Client: The site has a proline, just past a pair of alanines, that lies against an antibody tyrosine. The target is the Killing trait domain-containing protein from Burkholderia, possibly one domain of it, and the binder is an antibody Fv, numbered sequentially along each chain.

Target: MSITNAQIQGIAAPRPLVEALEALNSSTLTADAIAQLQVSTEEKNAMLAVLNSTATRVGINSMSISLPVKSVLLAIAGV

Starting design: VH: QVQLVQSGAEVKKPGASVKVSCKASGYTLTDHYIHWVRQAPGQGLEWIGEFDLQYNDTNYNEKFKSKATMTVDTSTNTAYMELSSLRSEDTAVYYCASEPGLGGGELEDYWGQGTLVTVSS VL: DIQMTQSPSSLSASVGDRVTITCSASSSVNLVYWYQQKPGKAPKLLIYDISTLQSGVPSRFSGSGSGTDYTFTISSLQPEDIATYYCQQNLYYPLTFGQGTKVEIK

Structure prediction before any mutation:
Amino acid sequence: MSITNAQIQGIAAPRPLVEALEALNSSTLTADAIAQLQVSTEEKNAMLAVLNSTATRVGINSMSISLPVKSVLLAIAGV
Amino acid sequence: QVQLVQSGAEVKKPGASVKVSCKASGYTLTDHYIHWVRQAPGQGLEWIGEFDLQYNDTNYNEKFKSKATMTVDTSTNTAYMELSSLRSEDTAVYYCASEPGLGGGELEDYWGQGTLVTVSS
Amino acid sequence: DIQMTQSPSSLSASVGDRVTITCSASSSVNLVYWYQQKPGKAPKLLIYDISTLQSGVPSRFSGSGSGTDYTFTISSLQPEDIATYYCQQNLYYPLTFGQGTKVEIK
Repeated sequence: MSITNAQIQGIAAPRPLVEALEALNSSTLTADAIAQLQVSTEEKNAMLAVLNSTATRVGINSMSISLPVKSVLLAIAGV
Repeated sequence: QVQLVQSGAEVKKPGASVKVSCKASGYTLTDHYIHWVRQAPGQGLEWIGEFDLQYNDTNYNEKFKSKATMTVDTSTNTAYMELSSLRSEDTAVYYCASEPGLGGGELEDYWGQGTLVTVSS
Repeated sequence: DIQMTQSPSSLSASVGDRVTITCSASSSVNLVYWYQQKPGKAPKLLIYDISTLQSGVPSRFSGSGSGTDYTFTISSLQPEDIATYYCQQNLYYPLTFGQGTKVEIK
């Protein structure tokens, strides 16, 4: 399960979050940058789990995050 | 009781504008996404665009970007869609639909009753 | 734009029959909804996230699929299931619907 930044660019989600997801997919997003984002705590926690390679399908699916964003996070994480 | 109530049917001449309203009750629009969808007579569904009040973000289907303008009045909990430069092919039923933005693991989908806009010369 | 192509465009079946509708996406989507629309009414969401039934939807409805190929099934068609059914991909802007499948009773 891989996803390109071109595919991420098109997802049905707020643009600031899309930009963060692109950076996560490119391995250029840091934990400090995630902390500064103007997004929800659960969105930050999900991105941190992916960044730290601790994300699981069950863990992501249980979070209060929109379905398009969950789908992308799972694709980035490869789970 | 959650409900979306749309304004009544409109008959317009080509070149006119129309503004369709969609009033929400039983919840506050600021926690939701509002979608607009149209259906020409005997045809399928077409997504016009969405308004996300939580992120103050709007996304239009490129096909409708010069035709439709979506707004929300938070003081009246009412969404609006204005259609400009109406043509006969804009004759359709226009629906608003709402879903919770960050409501957790359960999706709830609400639709207005639809507003028929008829454009005739 | 991702095109969603439904098959068949229409079908006629007997009460109790198993009905299958397919939806093919022009590229991988992995987030598909199914709607039921009766004449003169707004669409009603039956299935979201490919296979999850909306609250209050009878268990005879089901969905499956992945990537580009998605299936909607009515295990035992009932008279009240006469409607037009639409798939929708909900992952990428612009959100796009299939063209619809009209289901009738023989």

Consultant: All structures and outcomes here are computed, so any statement about binding is a prediction from a modeled interface, not a measurement. That proline is target Pro14, and its partner, heavy-chain Tyr55, also hydrogen-bonds to target Glu43. Light-chain Leu91, Tyr92 and Tyr93 in CDR-L3 follow the target's Gly10 to Ala12 stretch, while CDR-L1 covers its Leu67 and Pro68.

Client: How does the first trial, heavy-chain N59D with light-chain L91I/Y92R, fare?

Consultant: It is inferior to the start by the score. Light-chain Leu91 and Tyr92 originally meet target Ile11, and heavy-chain Asn59 grazes target Arg15. Charge and altered branching may suit that isoleucine poorly, but the variant cannot be placed reliably, and no single replacement can be blamed.

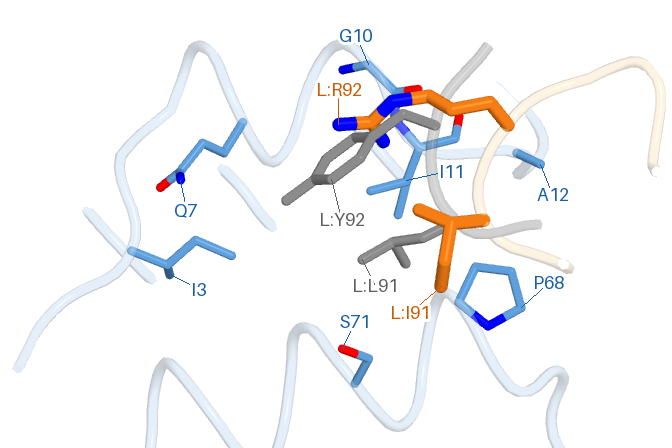
Light-chain L91I/Y92R near target Gln7, Ile11 and Pro68, with old side chains gray, new ones orange and target residues blue. Here and below, any dashes link polar atoms that lie close in one sampled model; only those that persist from model to model count as bonds in the text.

Client: And light-chain N90F?

Consultant: Predicted binding is reduced. Asn90 only brushes target Ala12 and Pro68. There may be no room for a phenyl ring, though its position is uncertain.

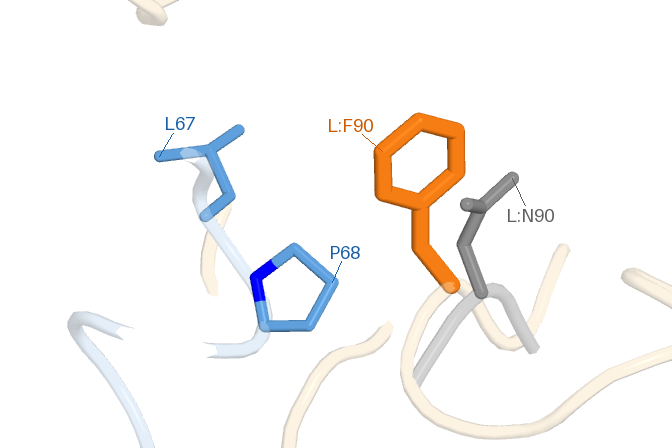
Light-chain N90F beside target Leu67 and Pro68.

Client: What about heavy-chain L102F with light-chain N30G/Y92V?

Consultant: The set is computed to be unfavorable. Heavy-chain Leu102 and light-chain Asn30 hardly reach the target, whereas light-chain Tyr92 rests on its Gln7, Gly10 and Ile11. Valine probably covers less of that surface, but the replacements are not separated and the new contacts are unresolved.

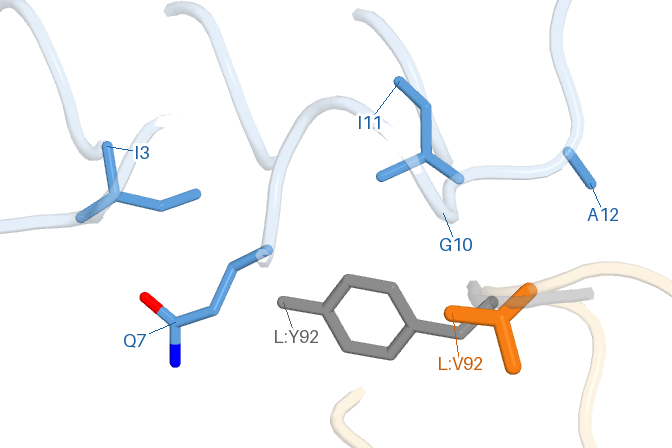
Light-chain Y92V near target Gln7, Gly10 and Ile11.

Client: What does light-chain Y48S do?

Consultant: It is predicted to be harmless, but brings no gain and is not kept. This framework tyrosine merely skims target Leu67, so its ring may matter little, although the serine variant has no dependable pose.

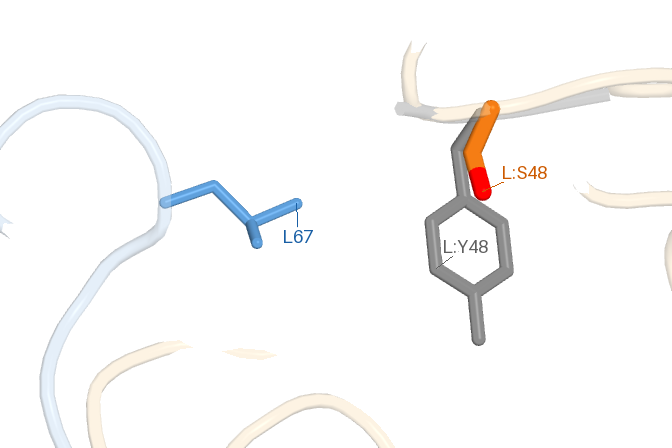
Light-chain Y48S near target Leu67.

Client: And heavy-chain Y55L?

Consultant: That is predicted to be harmful. Tyr55 offers a flat ring to target Pro14 and a hydrogen bond to target Glu43. Leucine has neither ring nor hydroxyl, a plausible cause, though where it settles is unclear.

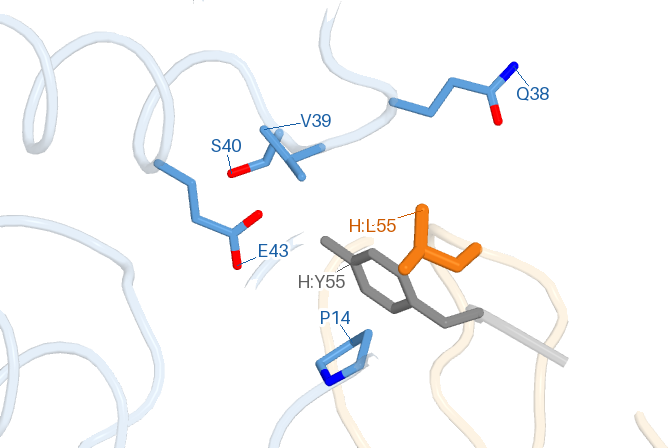
Heavy-chain Y55L near target Pro14, Val39 and Glu43.

Client: How about heavy-chain Y55E/D57T with light-chain D49E?

Consultant: Predicted binding is reduced, leaving the start as the best design so far. Heavy-chain Asp57 lightly touches target Ala13 to Arg15, and light-chain Asp49 grazes target Leu67. With no trustworthy pose, I can only infer a cost from losing the tyrosine again and bringing an acid near target Glu43.

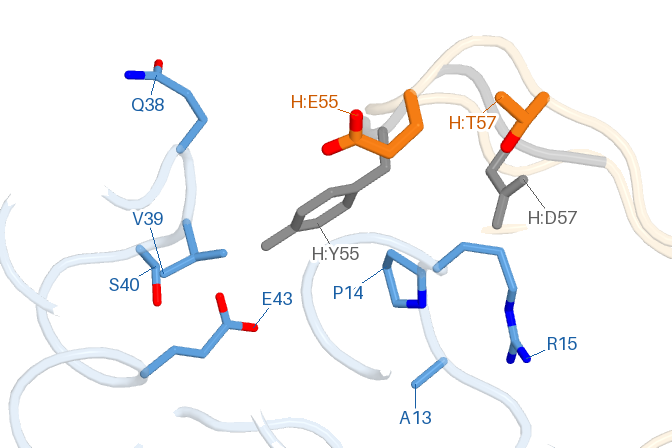
Heavy-chain Y55E/D57T laid onto the earlier design's pose, near target Pro14, Arg15 and Glu43.

Client: What comes of heavy-chain G103R?

Consultant: It is superior by the score and is carried forward. Neither glycine nor arginine holds a steady target contact from this CDR-H3 position, so the contacts do not explain the gain.

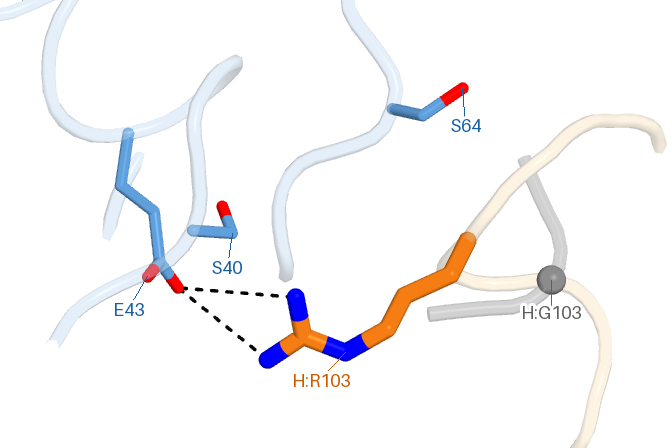
Heavy-chain G103R with target Ser40, Glu43 and Ser64.

Client: And light-chain Y93I on that design?

Consultant: Predicted binding is improved, and the replacement stays. Like tyrosine, isoleucine lies against target Ile11 and Ala12 and shares a backbone hydrogen bond with target Gly10. Elsewhere, heavy-chain Asp52 now meets target Pro14 and heavy-chain Asn59 bonds to the backbone of target Ala13, while light-chain Asp49 leaves target Leu67. The smaller side chain may let CDR-H2 settle closer.

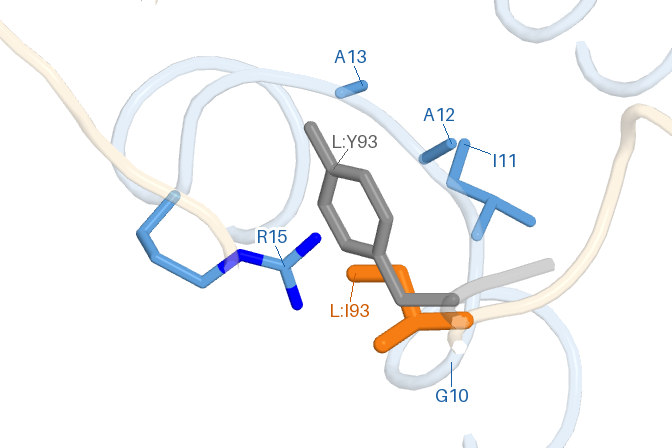
Light-chain Y93I near target Gly10, Ile11 and Ala12.

Client: What happens with heavy-chain D52H?

Consultant: It is computed to be strongly unfavorable and is dropped. Asp52 sits against target Pro14, while the histidine variant finds no convincing arrangement. The larger ring may not fit the interface as it currently sits.

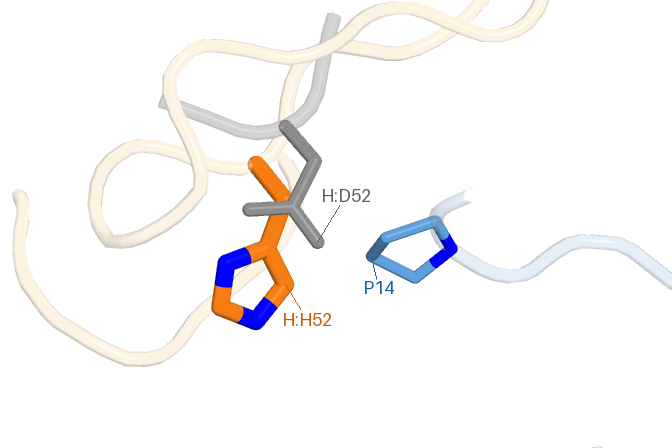
Heavy-chain D52H beside target Pro14.

Client: And heavy-chain Q54K?

Consultant: Predicted binding is essentially unchanged, so glutamine stays. Either side chain just grazes target Ser40, suggesting a tolerant edge position. Light-chain Asp49 regains target Leu67 without evident benefit.

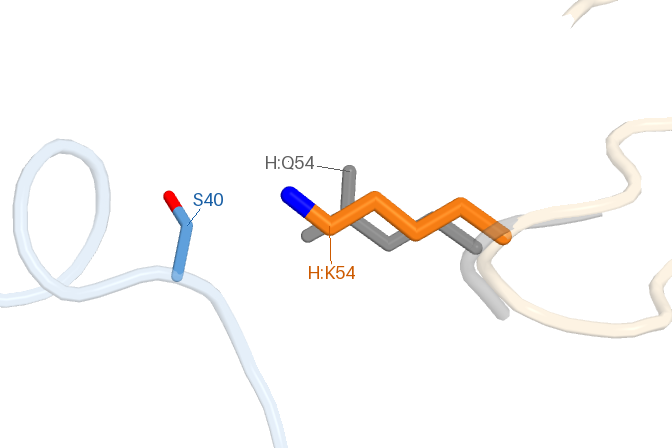
Heavy-chain Q54K near target Ser40.

Client: How does heavy-chain G101L fare?

Consultant: It is predicted to be helpful and joins the best design so far. Glycine has no stable contact, and leucine only brushes target Ser66. However, heavy-chain Tyr55 gains target Leu17, heavy-chain Leu102 gains target Ser64, and light-chain Asp49 gains target Leu67. Replacing a flexible glycine may steady CDR-H3 and help seat its surroundings.

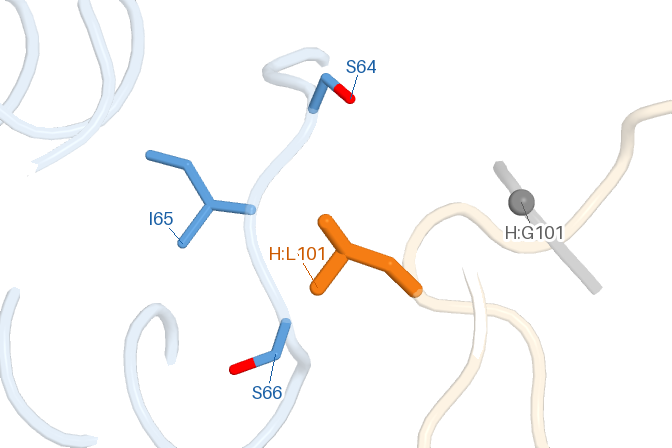
Heavy-chain G101L near target Ser64, Ile65 and Ser66, with the old binder laid onto the new pose.

Client: What about heavy-chain D52H with light-chain N90T/L91F?

Consultant: The combination is superior by the score, and all three are kept. Light-chain Phe91 retains leucine's contacts with target Ile11, Ala12 and Pro68 and extends to Ser71 and Val72, apparently filling a largely nonpolar patch. Light-chain Thr90 remains as marginal as asparagine. Heavy-chain His52 covers target Ala13 as well as Pro14.

Light-chain Asn30 also gains a hydrogen bond to target Ser71, and light-chain Tyr92 meets target Gly10, while the recent gains at target Leu17 and Leu67 lapse. Since histidine alone is predicted to be very harmful, its fit seems to depend on these light-chain replacements or on heavy-chain Leu101. None of the three earns individual credit.

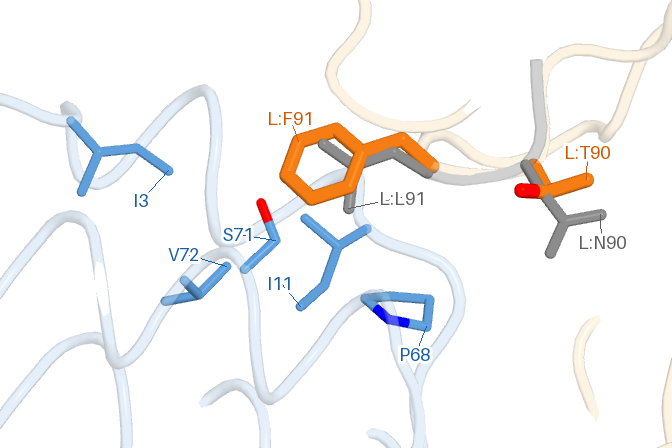
Light-chain N90T/L91F near target Ile11, Pro68, Ser71 and Val72.

Client: And light-chain I93F?

Consultant: Predicted binding is reduced. Phenylalanine keeps the backbone bond to target Gly10 but trades target Ile11 for Ala13. Heavy-chain His52 loses that alanine, and heavy-chain Tyr55 and Asp57 lose hydrogen bonds to the target backbone at Ser40 and Arg15. As with tyrosine, an aromatic ring here may crowd CDR-H2.

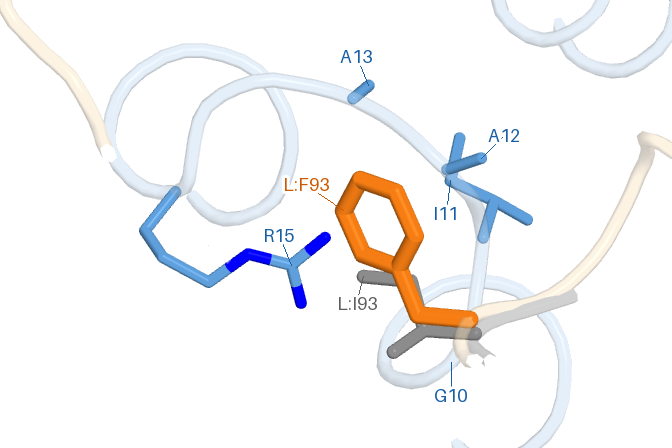
Light-chain I93F near target Gly10, Ile11, Ala12 and Ala13.

Client: What does heavy-chain H52L do?

Consultant: It is inferior by the score. Leucine keeps target Pro14 but gives up Ala13. The same bonds to the target backbone at Ser40 and Arg15 disappear, and heavy-chain Asp57 slips off the proline. In this setting, histidine's flat, polar ring may support the neighboring loop residues better.

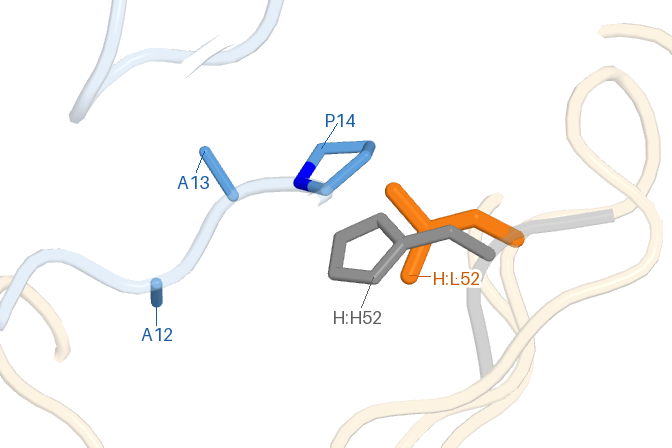
Heavy-chain H52L near target Ala12, Ala13 and Pro14.

Client: And heavy-chain R103L?

Consultant: It is predicted to be very harmful. In the best design so far, Arg103 lies against target Leu67, whereas leucine makes no lasting contact. Heavy-chain Tyr55 loses its bond to target Ser40, and a new contact between heavy-chain Tyr33 and target Pro14 does not compensate. Arginine's reach or charge may matter, as glycine and leucine lack both.

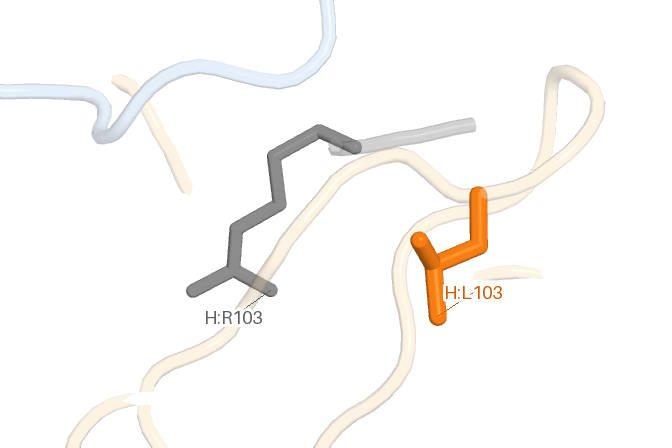
Heavy-chain R103L, with the old binder laid onto the new pose and no target residue close enough to draw.

Client: How about heavy-chain Y33V?

Consultant: It is computed to be favorable and is kept. Tyrosine rests on target Ser66, while valine has no consistent target contact. Less bulk might ease the fit, but the contacts alone do not account for the result.

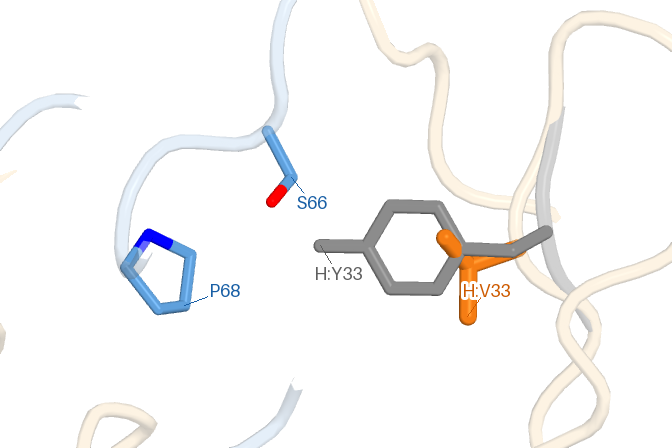
Heavy-chain Y33V near target Ser66 and Pro68.

Client: Which design is best overall?

Consultant: The one carrying heavy-chain Y33V/D52H/G101L/G103R and light-chain N90T/L91F/Y93I. It is far superior to the start by the score, and its interface is predicted with confidence.

Final design: VH: QVQLVQSGAEVKKPGASVKVSCKASGYTLTDHVIHWVRQAPGQGLEWIGEFHLQYNDTNYNEKFKSKATMTVDTSTNTAYMELSSLRSEDTAVYYCASEPLLRGGELEDYWGQGTLVTVSS VL: DIQMTQSPSSLSASVGDRVTITCSASSSVNLVYWYQQKPGKAPKLLIYDISTLQSGVPSRFSGSGSGTDYTFTISSLQPEDIATYYCQQTFYIPLTFGQGTKVEIK

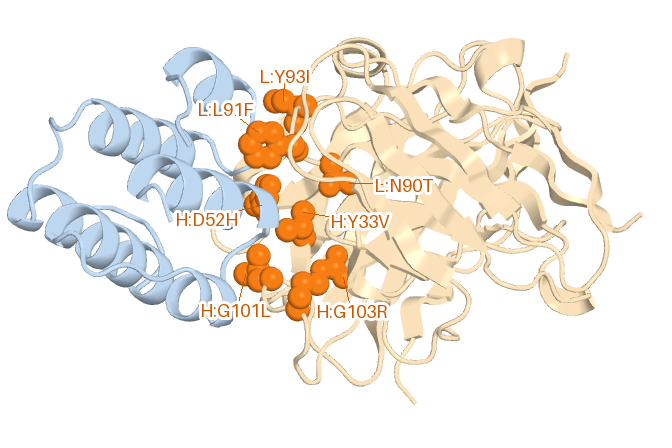
The whole final complex, with the target pale blue, the binder pale orange and side chains that differ from the start as orange spheres.

Client: So what does this target want from a binder?

Consultant: On the light chain, the predictions favor aromatic Phe91 and Tyr92 around target Ile11, with a smaller, aliphatic Ile93 and backbone hydrogen bonds to target Gly10 and Ala12. Light-chain Leu31 and Tyr33 cover the nonpolar patch at target Leu67 and Pro68.

On the heavy chain, they favor Tyr55 bridging target Pro14 and Glu43, and short, polar Asp57 and Asn59 bonding to the target backbone. Heavy-chain His52 is favored only alongside its accompanying replacements. CDR-H3 does best with Leu101 and Leu102 against target Ser66 and Ser64 and a long Arg103 at target Leu67, while compact valine is preferred at heavy-chain position 33.

The predictions argue against aromatic rings at light-chain positions 90 and 93, and against giving up heavy-chain Tyr55 or Arg103.